# Side-chain swaps in a nanobody against a bacterial SRPBCC family protein

Target, a bacterial SRPBCC family protein: MFAIGFKKKLEASYSIGEKVYKGRVNQHQALIKKEPEEVCRILVDPEQIKRWCPVEQISVEIVTPGEFRVGTRSHFRLNFRIQPEWDSEVIHLERNRQIISEFLNGIFEGGIEIWDLKRVEFGTEVTHTLVYQIKRMIYRIGWFLLGGEKKHNELTELALLRLKSLLEGTSS

Starting nanobody, numbered sequentially along the chain: QVQLVESGGGLVRTGGSLRLSCAASGSSFRISDMKWYRQAPGLQREWIATIYSSRVKMYASSVEGRFTGSRENEETVYLYLNNLEPEDTAVYYCEVYDADSGRTYWGQGTQVTVSS

All structures and binding changes described here were computed by a prediction model, and none was measured in the lab.

## The three CDR loops

Round 1 made the swap A99E in CDR3, and our calculations indicated that it favored complex formation. Both side chains lay against target R119, but glutamate presumably suited this basic neighbor better. Elsewhere in the binder, K57 gained contact with target S15 and R30 approached the like-charged target R119, while S32 lost a backbone hydrogen bond to target R97 and Y97 left target V120. This design became the parent, the best so far and the basis for the next swap.

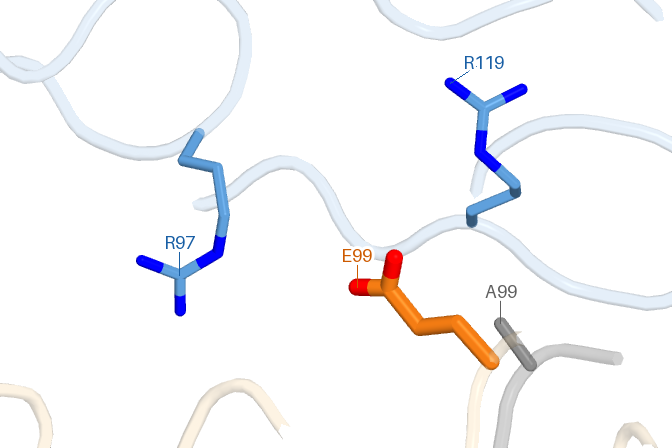
A99E near target R97 and R119, with the old side chain in gray, the new one in orange and target residues in blue. Throughout, dashed lines are the polar contacts of just the one model drawn; the description keeps to bonds found in a majority of the models.

Round 2 introduced Y59W in CDR2, which, from what the model said, likely enhanced binding. Tryptophan kept the backbone hydrogen bond to target S13 and added a hydrogen bond to target S15, possibly securing CDR2 along this target strand. Binder M58 traded target A12 for V25, binder Y97 regained target V120, and binder K57 lost its added contact. W59 joined E99 in the parent.

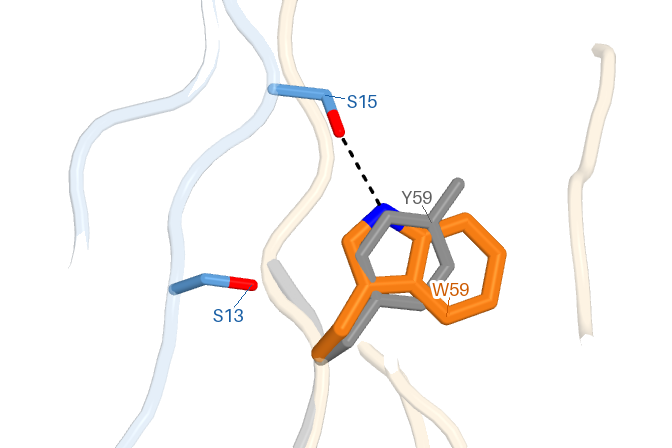
Y59W with target S13 and S15.

In round 3, S32Y in CDR1 was predicted to be neutral for binding. Serine had only grazed target R97 and K118, whereas tyrosine rested against target L117 and K118. Binder Y97 and E99 gained hydrogen bonds to the target R119 backbone, but binder Y52 and Y97 lost target Y14 and V120, respectively. These changes may have canceled out, and the parent was retained.

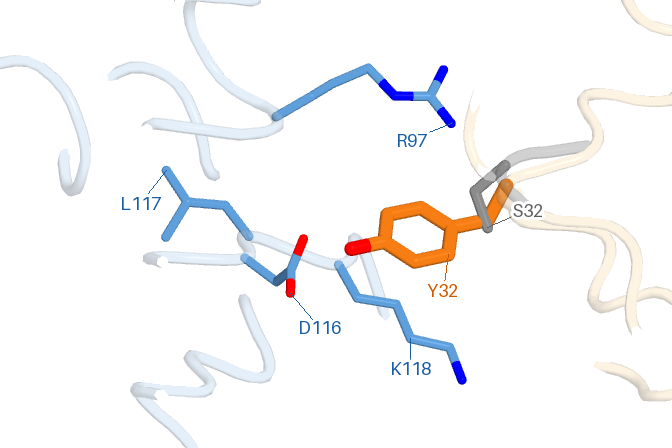
S32Y with target R97, D116, L117 and K118.

## CDR2 along the target strand

Round 4 tested W59E, and our calculations indicated that it strongly disfavored complex formation. Glutamate lost the hydrogen bonds to target S13 and S15 and merely brushed S13. Binder R55 also let go of target I16 and the I91 backbone, which suggested a wider loosening of CDR2. New contacts between binder Y97 and target R119 did not compensate, and W59 stayed.

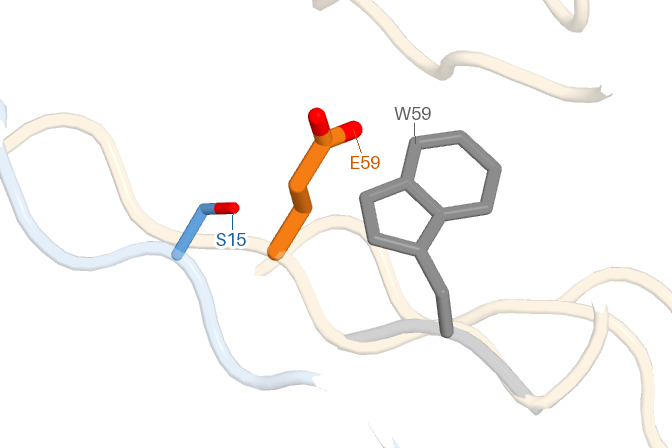
W59E beside target S15, with the old binder laid onto the new pose.

In round 5, the model indicated that M58L in CDR2 likely diminished binding. Methionine had touched target Y14 and V25, but leucine reached only Y14. The branched side chain may have been too short to span this hydrophobic patch, and the swap was dropped.

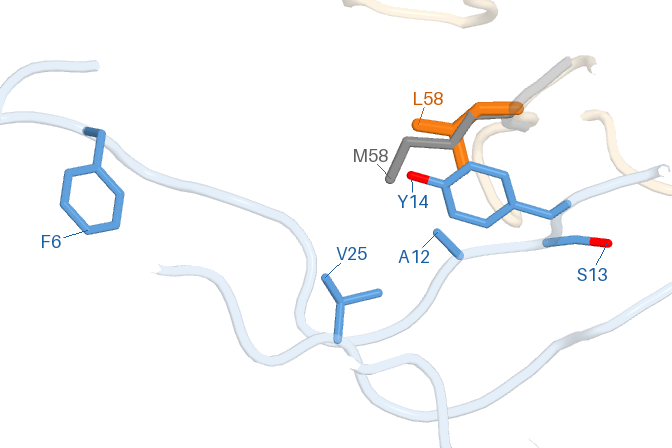
M58L with target F6, A12, S13, Y14 and V25.

Round 6 combined V56F in CDR2 with Y97I in CDR3, a pair predicted to be highly detrimental to binding. In the parent, V56 nestled among target I16, H92 and I100, and Y97 lay against target K118 and V120. The model could not place the variant reliably. Crowding by phenylalanine and loss of the tyrosine ring were both plausible causes, and neither swap was kept.

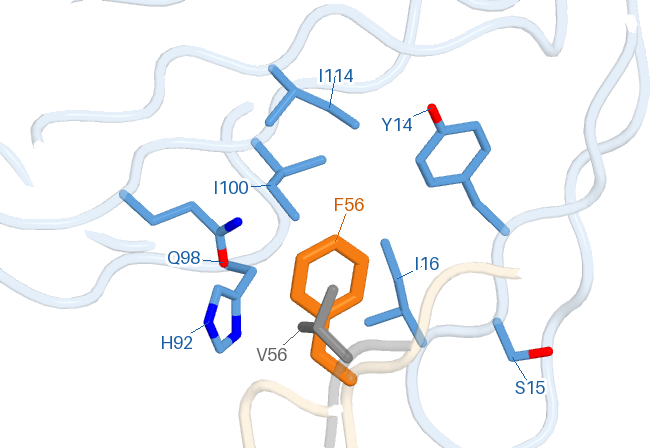
V56F with target Y14, S15, I16, H92, Q98, I100 and I114.

## Loop positions around the strand contact

Round 7 made D100S in CDR3, which our calculations found neutral toward complex formation. Neither aspartate nor serine was in sustained contact with the target, which probably explained the indifference. The parent was unchanged.

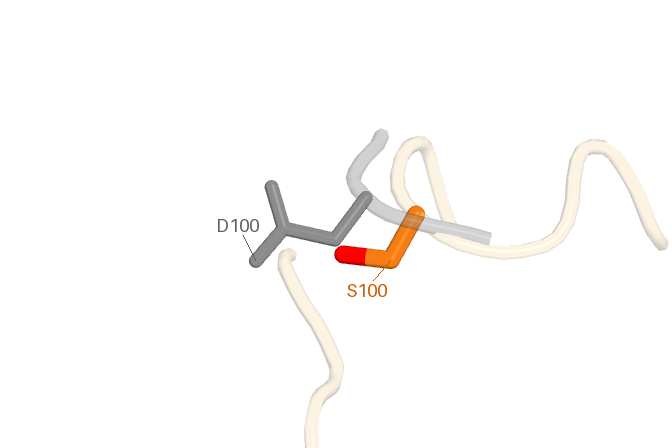
D100S, with no target residue close enough to be drawn.

Round 8 paired D33W in CDR1 with V56T in CDR2, and according to the model, binding likely fell sharply. D33 had made no consistent target contact, while V56 had occupied the site formed by target I16, H92 and I100. No trustworthy complex emerged. Threonine may have been too polar for that site or tryptophan too bulky at position 33, but the effects could not be separated, and both swaps were discarded.

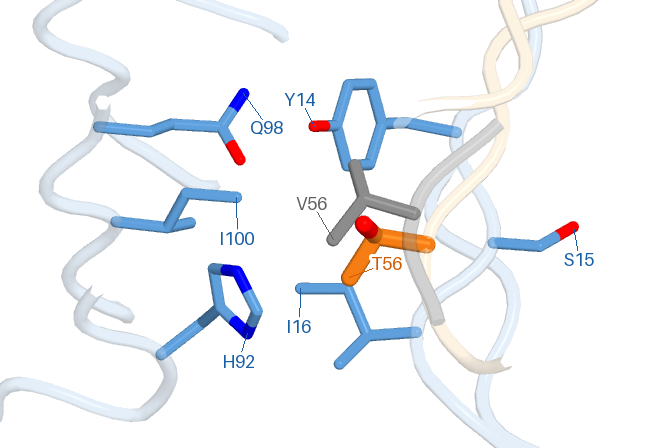
V56T with target Y14, S15, I16, H92, Q98 and I100.

Applied in round 9, S53P in CDR2 was predicted to be very detrimental to binding. Serine and proline each only skimmed target E94. However, binder Y52 lost target Y14, and binder R55 lost its hydrogen bonds to the backbone of target G17 and I91. Proline restricts the backbone and may have reshaped the loop that positioned these neighbors. S53 was retained.

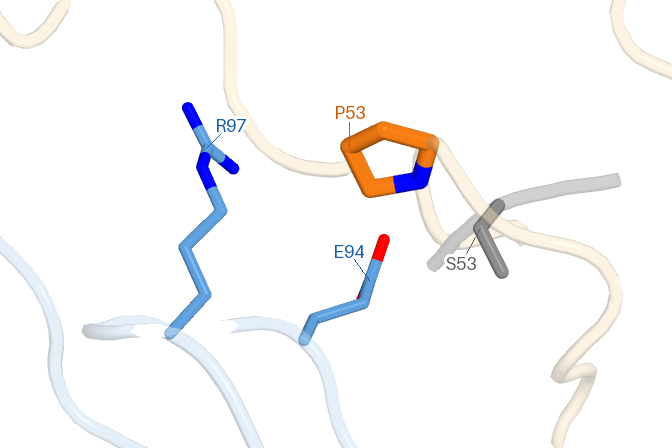
S53P with target E94 and R97.

Round 10 tested Y97H in CDR3, and our calculations indicated that it disfavored complex formation. Histidine kept the contacts with target K118 and V120 and added a hydrogen bond to the target R119 backbone. Binder R30 moved near the like-charged target R97, but the contacts did not clearly explain the decline. The parent kept its tyrosine.

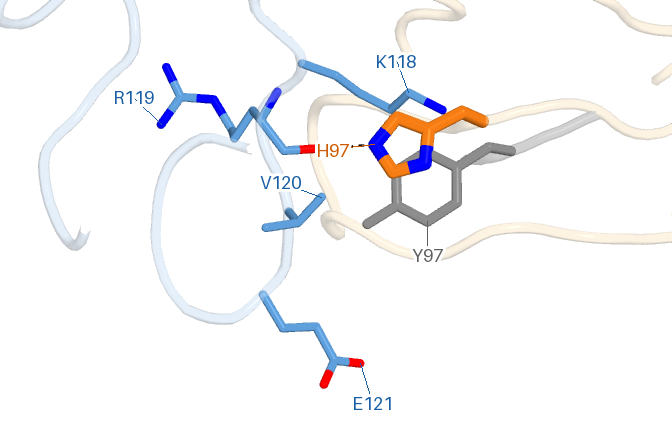
Y97H with target K118, R119, V120 and E121.

## The length of CDR2

Round 11 introduced R55T and W59T in CDR2, which, from what the model said, likely weakened binding greatly. The threonines preserved the backbone hydrogen bonds to target G17 and S13. Lost were the contacts of R55 with target I16 and H92, its hydrogen bonds to H92 and the I91 backbone, and the bond from W59 to target S15. Binder M58 gained target A12, and binder S61 bonded to the target E11 backbone. Backbone pairing alone was apparently insufficient, although neither swap could be blamed individually. Both were rejected.

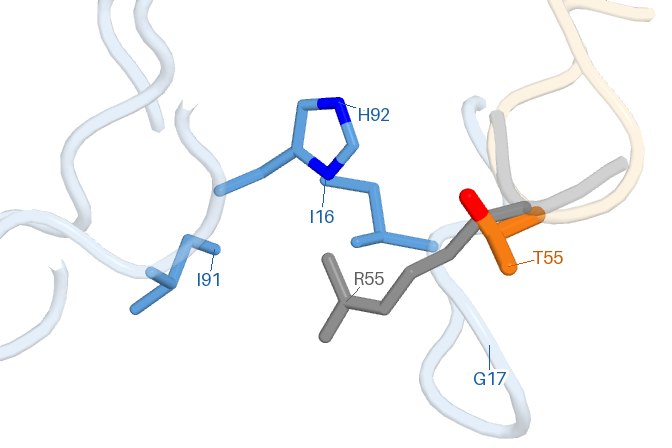
R55T with target I16, G17, I91 and H92.

In round 12, K57V and M58L together in CDR2 were predicted to be severely detrimental to binding. The parent's K57 had paired with the target S15 backbone and its M58 had touched target Y14 and V25, but the variant had no dependable pose. M58L alone had produced a smaller predicted loss, so valine or the combination probably added to it. The parent stood.

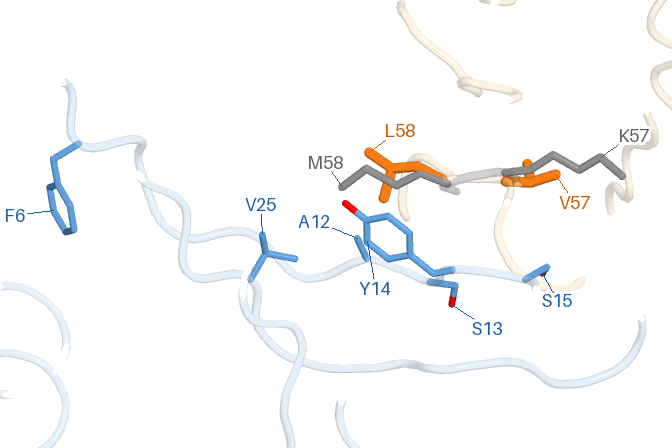
K57V and M58L with target F6, A12, S13, Y14, S15 and V25.

Round 13 combined Y52E in CDR2 with Y97W in CDR3, and our calculations indicated that the pair strongly disfavored complex formation. Glutamate exchanged the tyrosine's contact with target Y14 for a salt bridge to target R97 and a hydrogen bond to target Q98, but sat near the like-charged target D116. Tryptophan kept target K118 and lost V120. Binder M58, W59 and E99 also lost contacts with target V25, S15 and R119, respectively. The new polar bonds seemingly did not offset these losses, and neither swap was adopted.

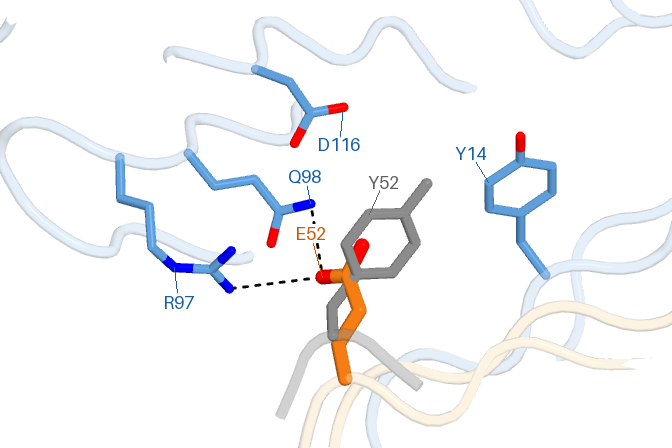
Y52E with target Y14, R97, Q98 and D116.

## Around target R119, E94 and S15

In round 14, the model indicated that E99D in CDR3 likely diminished binding. Aspartate, with the same charge but one methylene fewer, hardly reached target R119. Binder Y97 gained contacts with that arginine and binder S32 regained its bond to target R97, yet reach at position 99 appeared to matter more. E99 stayed.

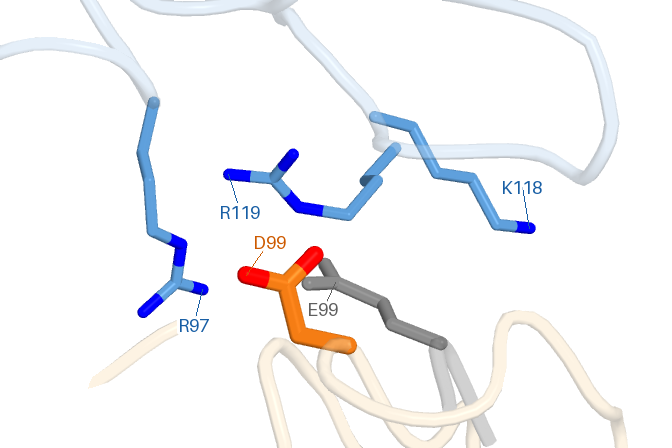
E99D with target R97, K118 and R119.

Round 15 combined S32Y in CDR1 with S54K in CDR2, a pair predicted to be beneficial for binding. Where serine had made only glancing contacts, Y32 now lay against target E94 and R97 and hydrogen-bonded to E94. Neither residue at position 54 engaged the target consistently. Binder Y52 and M58 lost target Y14 and V25, respectively, and binder R30 approached target R97. Because S32Y alone had been neutral, the gain seemed to require K54, whether by itself or with the tyrosine, though its contacts did not show why. Both swaps entered the parent.

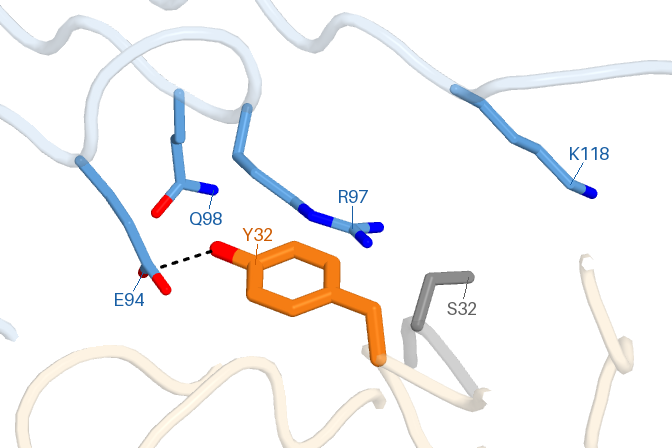
S32Y with target E94, R97, Q98 and K118.

Round 16 tested K57I in CDR2, which our calculations found neutral toward complex formation. Both residues made the same backbone hydrogen bond to target S15, an interaction that did not require a particular side chain. The parent was retained.

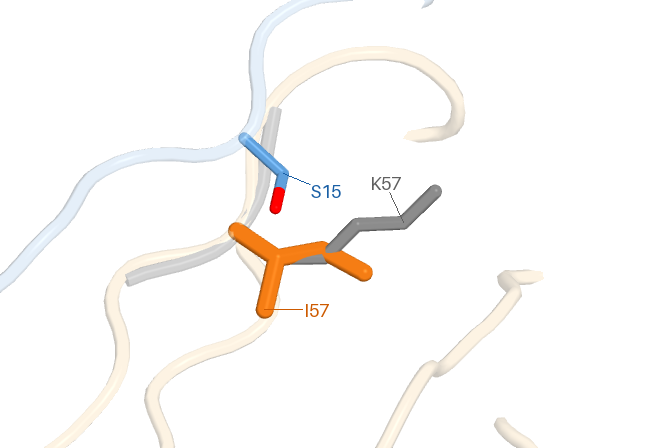
K57I beside target S15.

## The resulting interface

The best design came from round 15 and carried S32Y, S54K, Y59W and A99E. Its interface was modeled with confidence, and it was predicted to bind far better than the starting nanobody.

Final nanobody: QVQLVESGGGLVRTGGSLRLSCAASGSSFRIYDMKWYRQAPGLQREWIATIYSKRVKMWASSVEGRFTGSRENEETVYLYLNNLEPEDTAVYYCEVYDEDSGRTYWGQGTQVTVSS

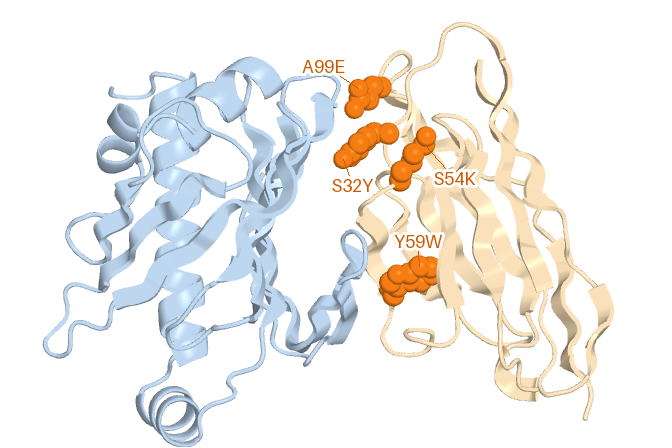
The whole final complex, with the target in pale blue, the binder in pale orange and the side chains that differ from the start as orange spheres.

The predictions favored a binder whose CDR2 paired with the target backbone at S13, S15 and G17, through binder positions 59, 57 and 55. They preferred tryptophan at 59, bonding to target S15, and methionine at 58, against target Y14, while 57 accepted lysine or isoleucine. Binder R55, reaching target I91 and H92, and the small hydrophobic V56, beside target I16, H92 and I100, also appeared worth keeping, although they were changed only in pairs. Framework E64 formed a salt bridge with target K22 throughout the retained designs and was never varied.

Outside that strand, the predictions favored glutamate at binder position 99, long enough to touch target R119 and, in the final model, to form a salt bridge with target R97. They also favored tyrosine at binder position 97, against target K118, and Y32 near target E94 when accompanied by K54. They argued against proline at 53, glutamate at 59, leucine at 58, histidine at 97 and aspartate at 99, and showed that an added hydrogen bond or salt bridge did not by itself ensure better predicted binding.